# Mutating a minibinder against a DUF2489 domain-containing protein

Target, a DUF2489 domain-containing protein from Pseudomonadota: MTEPHWTTYLAALLTPTIAVFGASIAYHQWRTAQNKLKLDLFERRLSIYEAARDYLASVLTSGKTSQEAELKFLSGTRGAKWLFDDAIVQYLDNVLWHKICELGCIQSELEGLPAGEERSRNVHASADIRKWMVEQTSVLDKKFSPYLSLRH

Starting binder: MEIIEKILEKLIKEAKKRIAELFKELDEVEASGDEEKRMELAKKILAATRVIFRLKRLLERVKRRRGEIKRKIRRIFF

Here is the predicted structure of the unmutated complex.
């Protein structure tokens, strides 16, 4: 054996030093991945909330609904079943969606109705739905708050 | 009268079945990521849902007119 002993000691110190750095790097990578998963879930949930909020805002601002807004709502909220409980999914897919479609139907009928009792009925029905939609901005915030921490 | 109401009720029922099938197709297409098919199905769902509401509103008008006719007949003959 003609090899110097100090090279053996140097190699022995290098190995545990590299292992400590490797473990530290692995721990930080694991923590970063966990934080990314939490952020990704939040962003996906926020996207669903924004799709519903944006529809309501478009109706409240313009006073009417459009096929473009309705399709954006349907497309933007389909992922909710993977991200929220059944109560929110049922609200979006049935309660809100049906009001959206009902408003669109009434709005289309008004385009063809002359002044009269039937037109007046449709004008009041449209106004009632839009008033209900004003109230839904608060309902939306309340329903989504537990998932998004929207409180101040 | 009653025949028209039964026809409308049957059409509404069939349209609801079609919508359920369309939502199933949309969910399958969302998994594949085909944006064109996704948009086409969304348009079909919107159109079908609007048809259901149009039929429901027509049914309500038919039922209202029947009730008016029955009340007029009762007033004249009784």
């Amino acid at each position: 054996m003609t090899e110097p002993h100090w090279t053996t000691y140097l190699a022995a110190l290098l190995t545990p030093t590299i292992a400590v750095f490797g473990a530290s790097i692995a721990y930080h990578q694991w923590r970063t991945a966990q934080n990314k998963l939490k952020l990704d879930l939040f962003e996906r949930r926020l996207s669903i909330y924004e799709a519903a909020r944006d529809y309501l805002a478009s109706v409240l601002t313009s006073g009417k609904t459009s096929q473009e807004a309705e399709l954006k709502f349907l497309s933007g909220t389909r992922g909710a079943k993977w991200l929220f409980d059944d109560a929110i999914v049922q609200y979006l897919d049935n309660v809100l969606w049906h009001k959206i479609c009902e408003l669109g139907c009434i709005q289309s009928e008004l385009e063809g109705l002359p002044a009269g009792e039937e037109r007046s009925r449709n004008v009041h029905a449209s106004a009632d739905i839009r008033k209900w939609m004003v109230e839904q901005t608060s309902v939306l915030d309340k329903k989504f708050s537990p998932y998004l921490s929207l409180r101040h | 009268m009653e025949i028209i109401e039964k026809i409308l009720e049957k059409l509404i029922k069939e349209a609801k079945k079609r919508i359920a099938e369309l939502f199933k197709e949309l969910d399958e297409v969302e998994a594949s990521g085909d944006e064109e098919k996704r948009m086409e199905l969304a348009k079909k769902i919107l159109a079908a849902t609007r048809v259901i509401f149009r039929l429901k509103r027509l049914l309500e008008r038919v039922k209202r007119r029947r009730g008016e006719i029955k009340r007029k007949i009762r007033r004249i003959f009784f």

All structures and binding effects here, however believable, are predicted rather than measured.

## Helix 2 and the middle of the interface

Problem: Could E68→K cost the starting binder, our first template, some of its grip on the target?

Solution: No, the predicted grip stays about as before. Neither side chain makes steady target contact from this spot on helix 2, which probably explains why reversing the charge matters little. The template keeps E68.

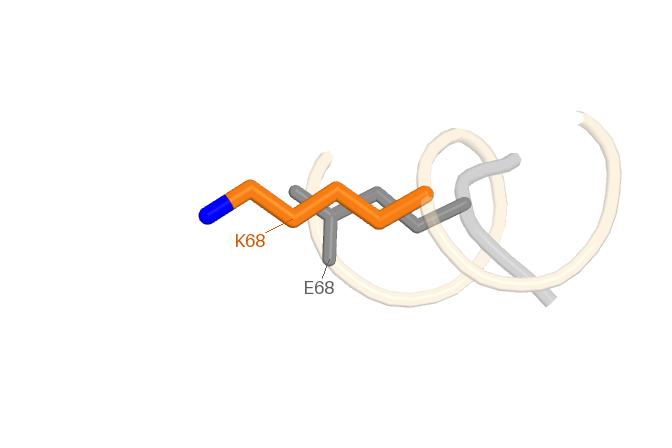
E68→K, with no target residue near enough to draw; close-ups show old side chains in gray, new ones in orange and target residues in blue. The close-ups each come from a single predicted structure, whose polar contacts are dashed; some don't hold up in repeat predictions, and the text doesn't count them.

Problem: How does A42→K + L46→G affect recognition of the target?

Solution: Predicted recognition suffers badly, and the mutant is dropped. In the template, A42 grazes the target's L71, L74 and S75, while L46 nestles against its Q67, E70, L71 and W97. The mutant has no reliable bound structure. Stripping away the leucine and placing a charge beside hydrophobic residues could each be responsible.

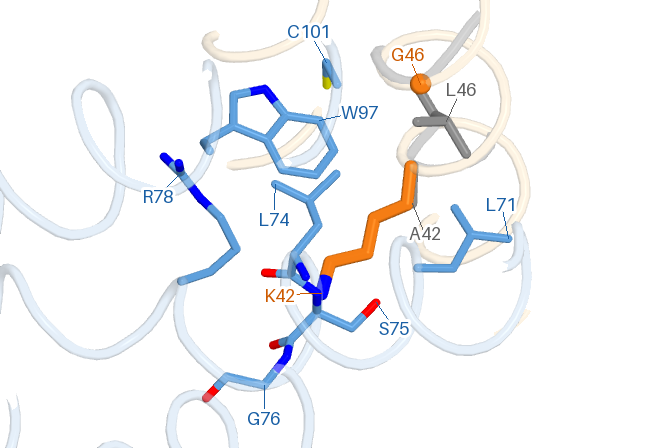
A42→K + L46→G, overlaid on the template's pose, with the target's L71, L74, S75 and W97.

Problem: Is binding lower or higher after I4→L + R50→K?

Solution: Higher, as predicted, and this mutant becomes the template. Position 4, on helix 1, has no steady target contact either way. K50, like the arginine, forms a salt bridge with the target's E70 and rests against its G104. The contacts do not explain the gain, and neither mutation can be credited alone.

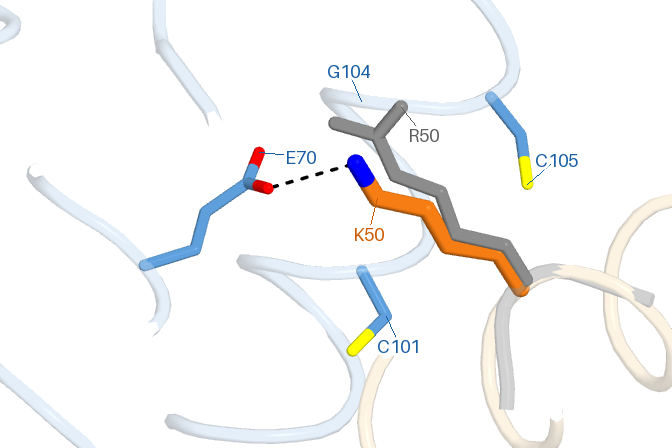
R50→K with the target's E70, C101, G104 and C105.

Problem: Will F53→H let the binder engage the target more strongly?

Solution: Yes, modelled engagement is stronger, and H53 joins the template. Like phenylalanine, histidine lies against the target's H98, C101, E102 and C105, but it adds hydrogen bonds to H98, including its backbone. A polar ring seems to suit this partly polar surface. The binder's I45 and T49 also gain packing and a hydrogen bond, respectively, with the target's W97, while the binder's R38 loses its hydrogen bond to the target's S75.

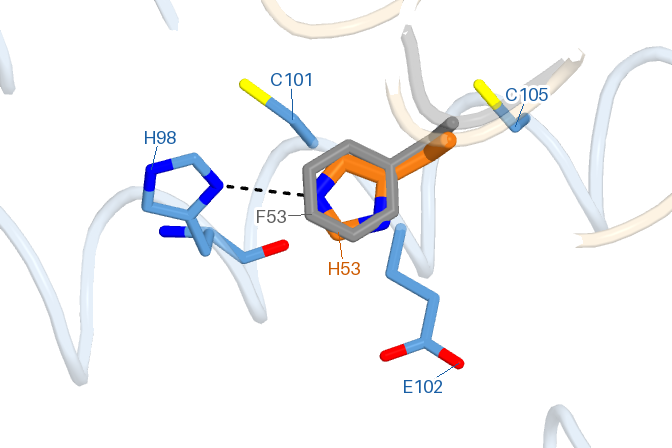
F53→H with the target's H98, C101, E102 and C105.

Problem: Is complex formation favoured or disfavoured by E68→K in this new template?

Solution: Neither; predicted formation is essentially unaffected. Position 68 still has no lasting contact with the target, so E68 stays.

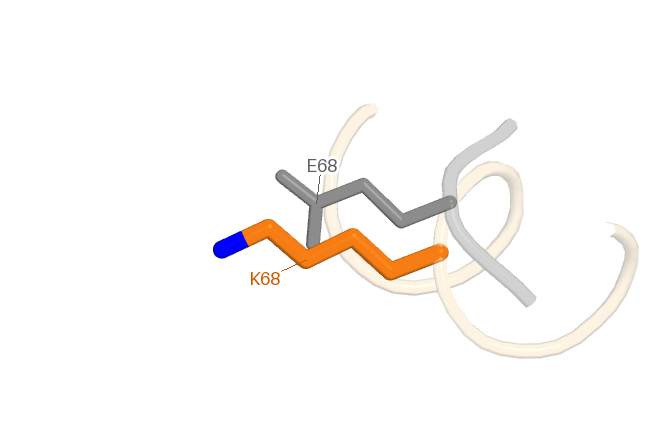
E68→K, with no target residue close enough to show.

## The flanks of the interface

Problem: Could D27→G + R38→K cost the binder some of its grip?

Solution: No, the computed grip is much the same, and the template stands. On helix 1, G27 gives up the salt bridge to the target's K81. On helix 2, K38 loses a glancing contact with the target's S75. Either these contacts contribute little, or new packing of the binder's E30 against the target's R78 compensates.

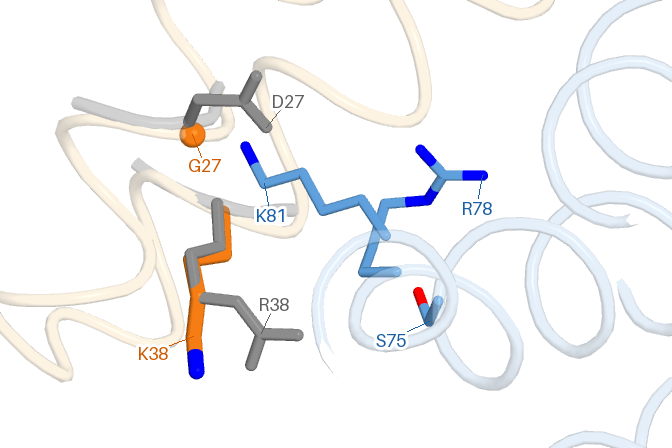
D27→G + R38→K with the target's S75, R78 and K81.

Problem: What does I45→K do to recognition?

Solution: Predicted recognition suffers, so I45 stays. Isoleucine sits against the target's L74 and W97, whereas lysine keeps only L74. The binder's F23 also loses the target's L74 and R78. The binder's E30 gains a salt bridge to R78, but its R38 comes close to that same positive charge. This hydrophobic patch probably accommodates a charged side chain poorly.

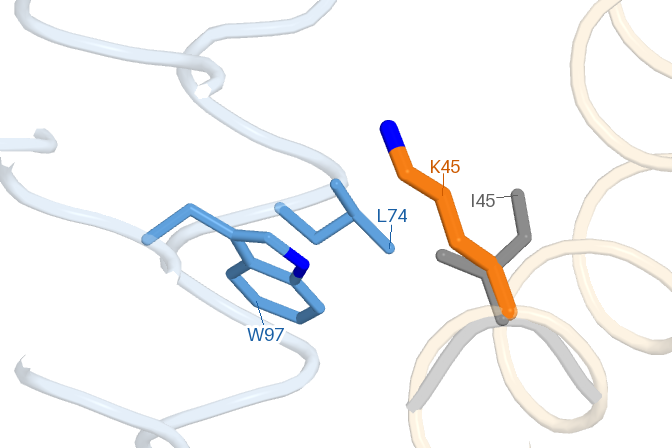
I45→K with the target's L74 and W97.

Problem: Is binding lower or higher after A42→G + R64→M?

Solution: Lower, by prediction, and the template is kept. G42 skims the target's L71 and L74 much as alanine does. R64 packs against the target's R121, despite their like charges, and forms a salt bridge with its E118; methionine only brushes R121. The lost bridge is a plausible cause, though glycine may also weaken the helix.

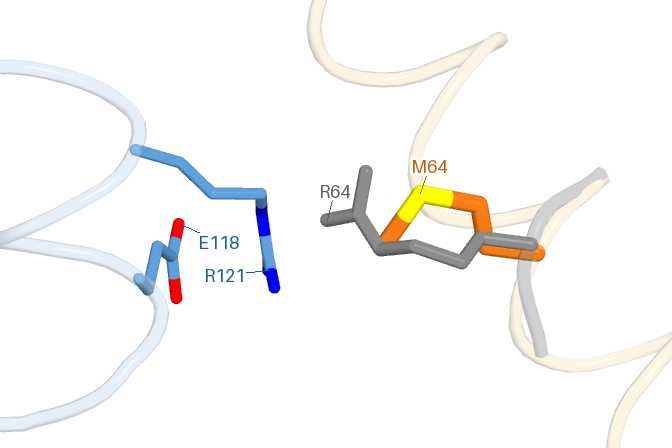
R64→M with the target's E118 and R121.

Problem: Will R57→Q let the binder engage the target more strongly?

Solution: No, modelled engagement weakens, so R57 stays. From helix 2, arginine packs against the target's I106 and E109, forms a salt bridge with E109 and hydrogen-bonds to N122. The shorter, neutral glutamine manages only a hydrogen bond to E109, suggesting that reach and charge matter here.

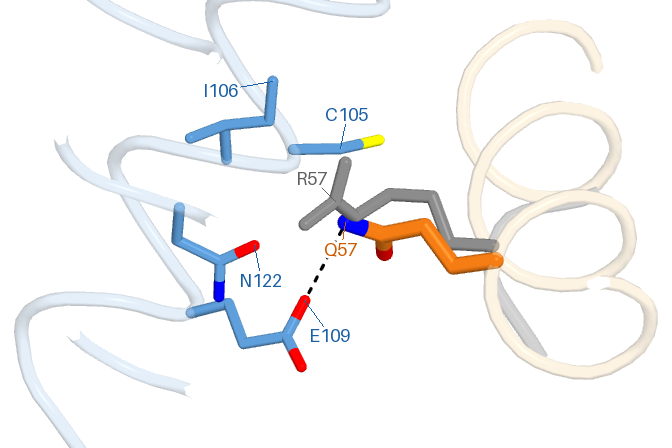
R57→Q with the target's I106, E109 and N122.

Problem: Is complex formation favoured or disfavoured by D27→L + A42→V?

Solution: Neither, in the prediction, and the template is unchanged. L27 trades the salt bridge with the target's K81 for packing against it, while V42 turns a light touch on the target's L74 into packing. The binder's E30 and R38 gain polar links to the target's R78 and S75, respectively. Gains and losses may cancel.

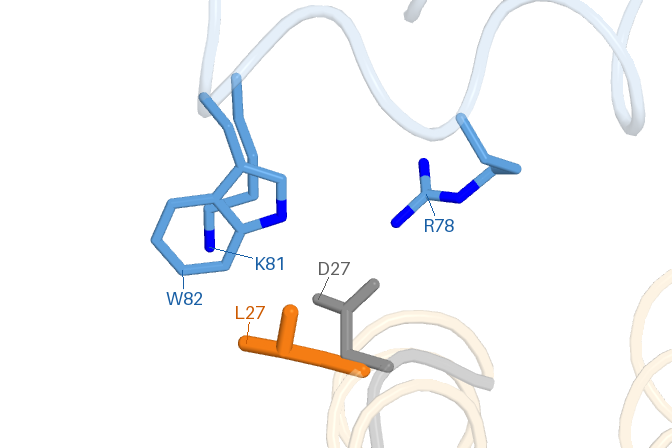
D27→L with the target's R78, K81 and W82.

Problem: Could R57→E cost the binder some of its grip?

Solution: Yes, the predicted grip loosens greatly, and R57 is kept. Glutamate loses the arginine's contacts and sets a negative charge near the target's E109 and E118. Repulsion likely explains why it fares worse than glutamine. The disruption spreads: the binder's H53 lets go of the target's C105, and its R64 loses the E118 bridge and R121 packing.

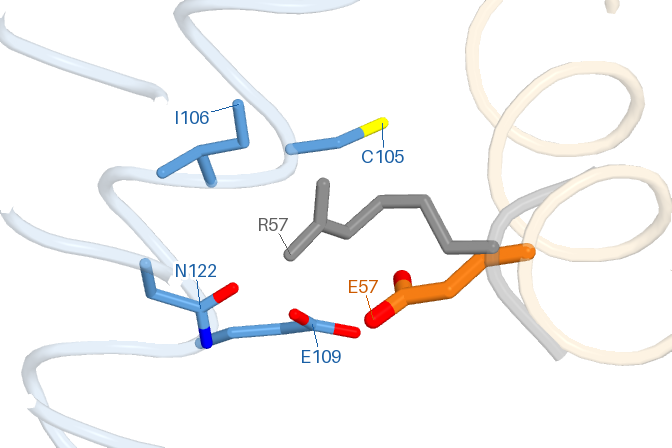
R57→E with the target's I106, E109 and N122.

## Along the binding face of helix 2

Problem: How does T49→I affect recognition?

Solution: Computed recognition suffers severely, so T49 stays. Threonine hydrogen-bonds to the target's W97 and fits against its W97, H98 and C101. Isoleucine is bulkier and lacks the hydroxyl, so crowding or the lost bond may be responsible. With no dependable bound structure for the mutant, this remains an inference.

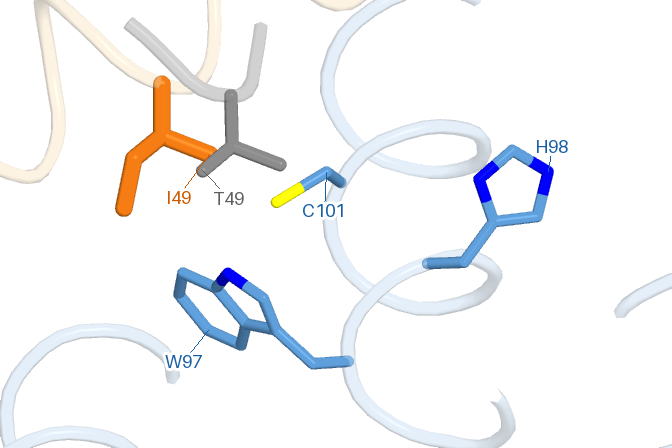
T49→I with the target's W97, H98 and C101.

Problem: Is binding lower or higher after H53→K + R57→V?

Solution: Predicted binding is much lower, and neither mutation is kept. K53 still touches the target's H98 but loses the ring's hydrogen bonds and other packing. V57 makes no steady contact. The binder's I45 also loses the target's W97, and its R64 loses the E118 bridge and R121 packing. Both mutations may contribute.

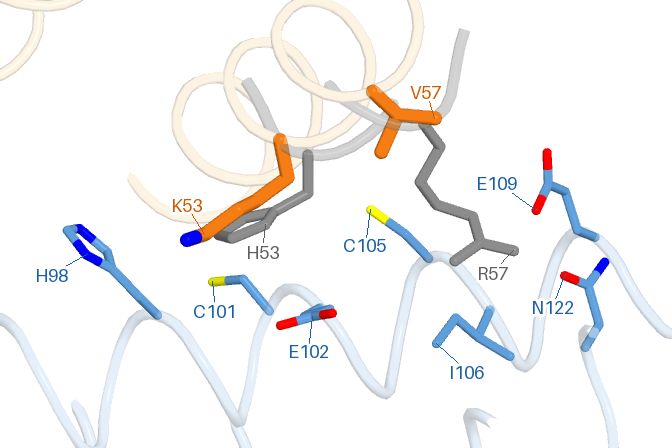
H53→K + R57→V with the target's H98, C101, E102, C105, I106, E109 and N122.

Problem: Will R64→G let the binder engage the target more strongly?

Solution: No, expected engagement is weaker, and R64 stays. Glycine loses the salt bridge to the target's E118 and the packing against its R121. As with the methionine mutant, this suggests that the arginine is useful despite its positive neighbour.

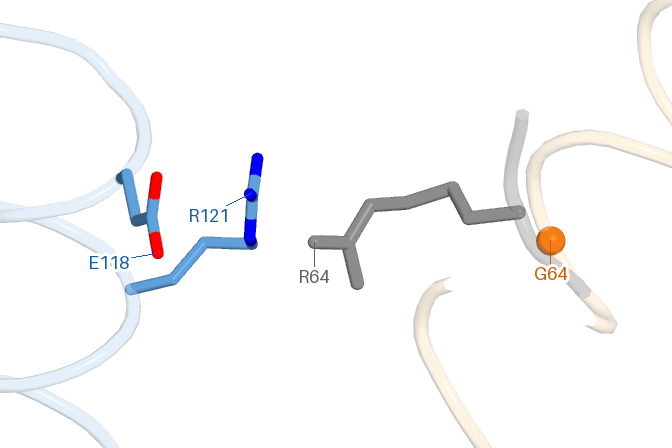
R64→G with the target's E118 and R121.

Problem: Is complex formation favoured or disfavoured by K50→L + R57→N?

Solution: It is strongly disfavoured in the prediction, so the template stands. L50 swaps the salt bridge to the target's E70 and packing on its C105 for packing on its C101. N57 holds only a hydrogen bond to the target's E109. Neutralising both positions probably leaves these acidic residues poorly matched, though each mutation's share is unknown.

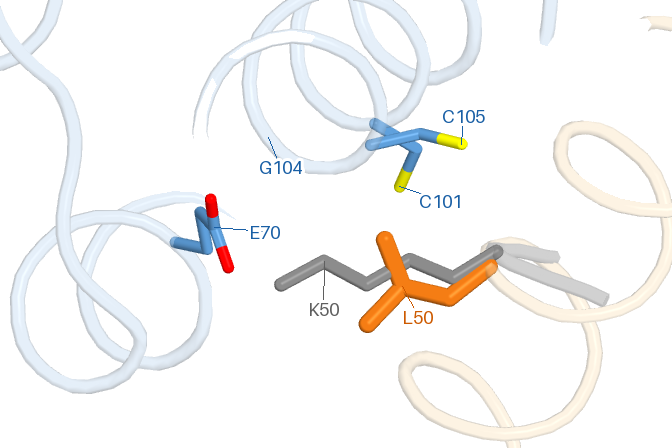
K50→L with the target's E70, C101, G104 and C105.

## Near the target's L74, and elsewhere on helix 2

Problem: Could A42→L cost the binder some of its grip?

Solution: No, the predicted grip tightens, and L42 enters the template. Where alanine just grazes the target's L71 and L74, leucine settles against its L74, S75 and R78. The binder's E30 gains packing and a salt bridge with R78, and its R38 hydrogen-bonds to S75, although its I45 loses the target's W97. Leucine seems to fill space that the smaller valine, tested only alongside D27→L, covers less fully.

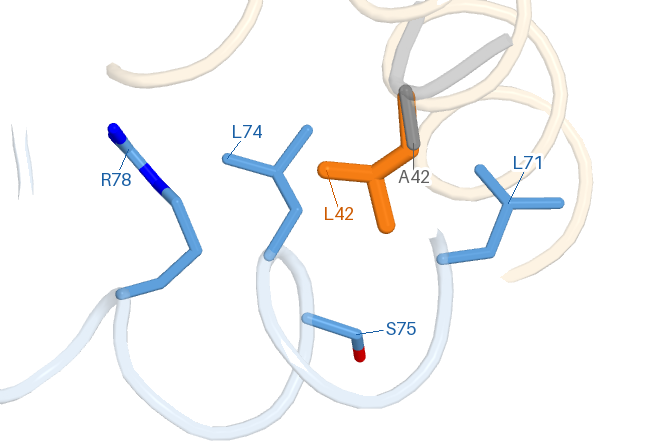
A42→L with the target's L71, L74, S75 and R78.

Problem: What does I76→H do to recognition?

Solution: Modelled recognition looks essentially the same, and I76 stays. Near the binder's C-terminus, neither residue makes steady contact with the target.

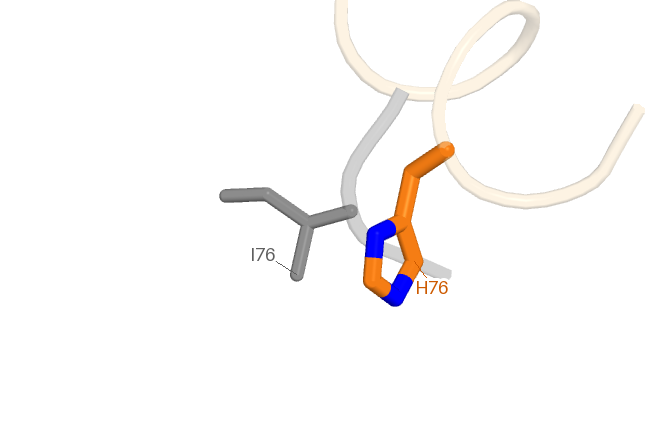
I76→H, with no target residue near enough to draw.

Problem: Is binding lower or higher after V51→A?

Solution: Neither; predicted binding is about the same, and V51 stays. Although next to the binder's K50, this position has no lasting target contact with either side chain.

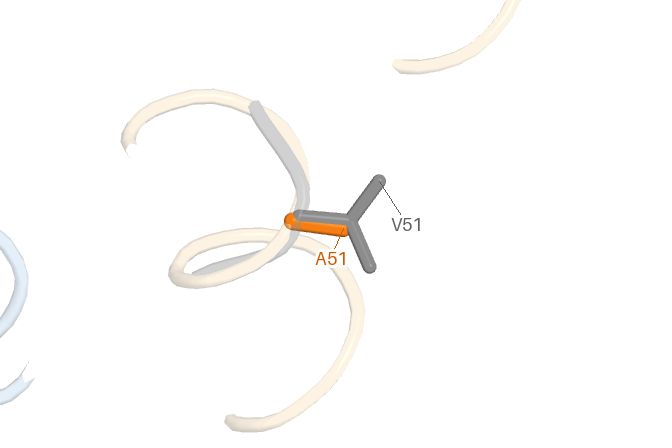
V51→A, with no target residue close enough to show.

## What this target wants

The best design carries I4→L + A42→L + R50→K + F53→H. It has a confidently modelled interface and is predicted to bind far better than the starting binder.

Final binder: MEILEKILEKLIKEAKKRIAELFKELDEVEASGDEEKRMELLKKILAATKVIHRLKRLLERVKRRRGEIKRKIRRIFF

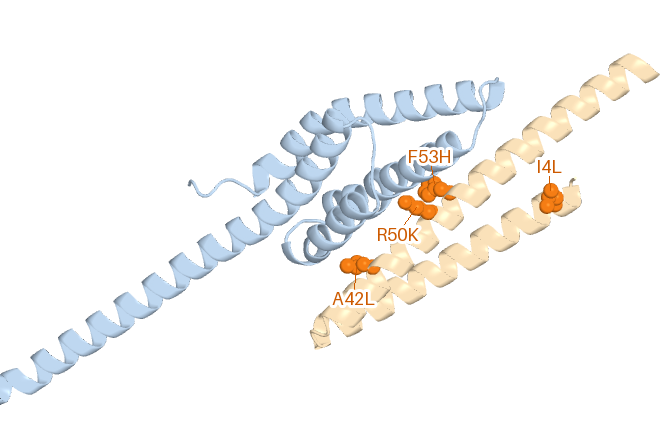
The final complex, with the target in pale blue, the binder in pale orange and side chains that differ from the start as orange spheres.

The predictions favour a binder whose second helix matches the changing chemistry of the target. Hydrophobic L42, I45 and probably L46 suit the patch around the target's L71, L74 and W97. In the middle, the binder's small, polar T49 and its H53 ring combine packing with hydrogen bonds to the target's W97 and H98. Long positive side chains suit the target's glutamates: K50 for E70, R57 for E109 and R64 for E118. Helix 1 adds contacts around the target's L74, R78 and K81, although the salt bridge from the binder's D27 appears replaceable.

The predictions argue against lysine at binder position 45, isoleucine at 49, and giving up the arginine at 57 or 64, above all for a negative charge at 57. The substitutions tried at 51, 68 and 76, which lack steady target contact, make little predicted difference.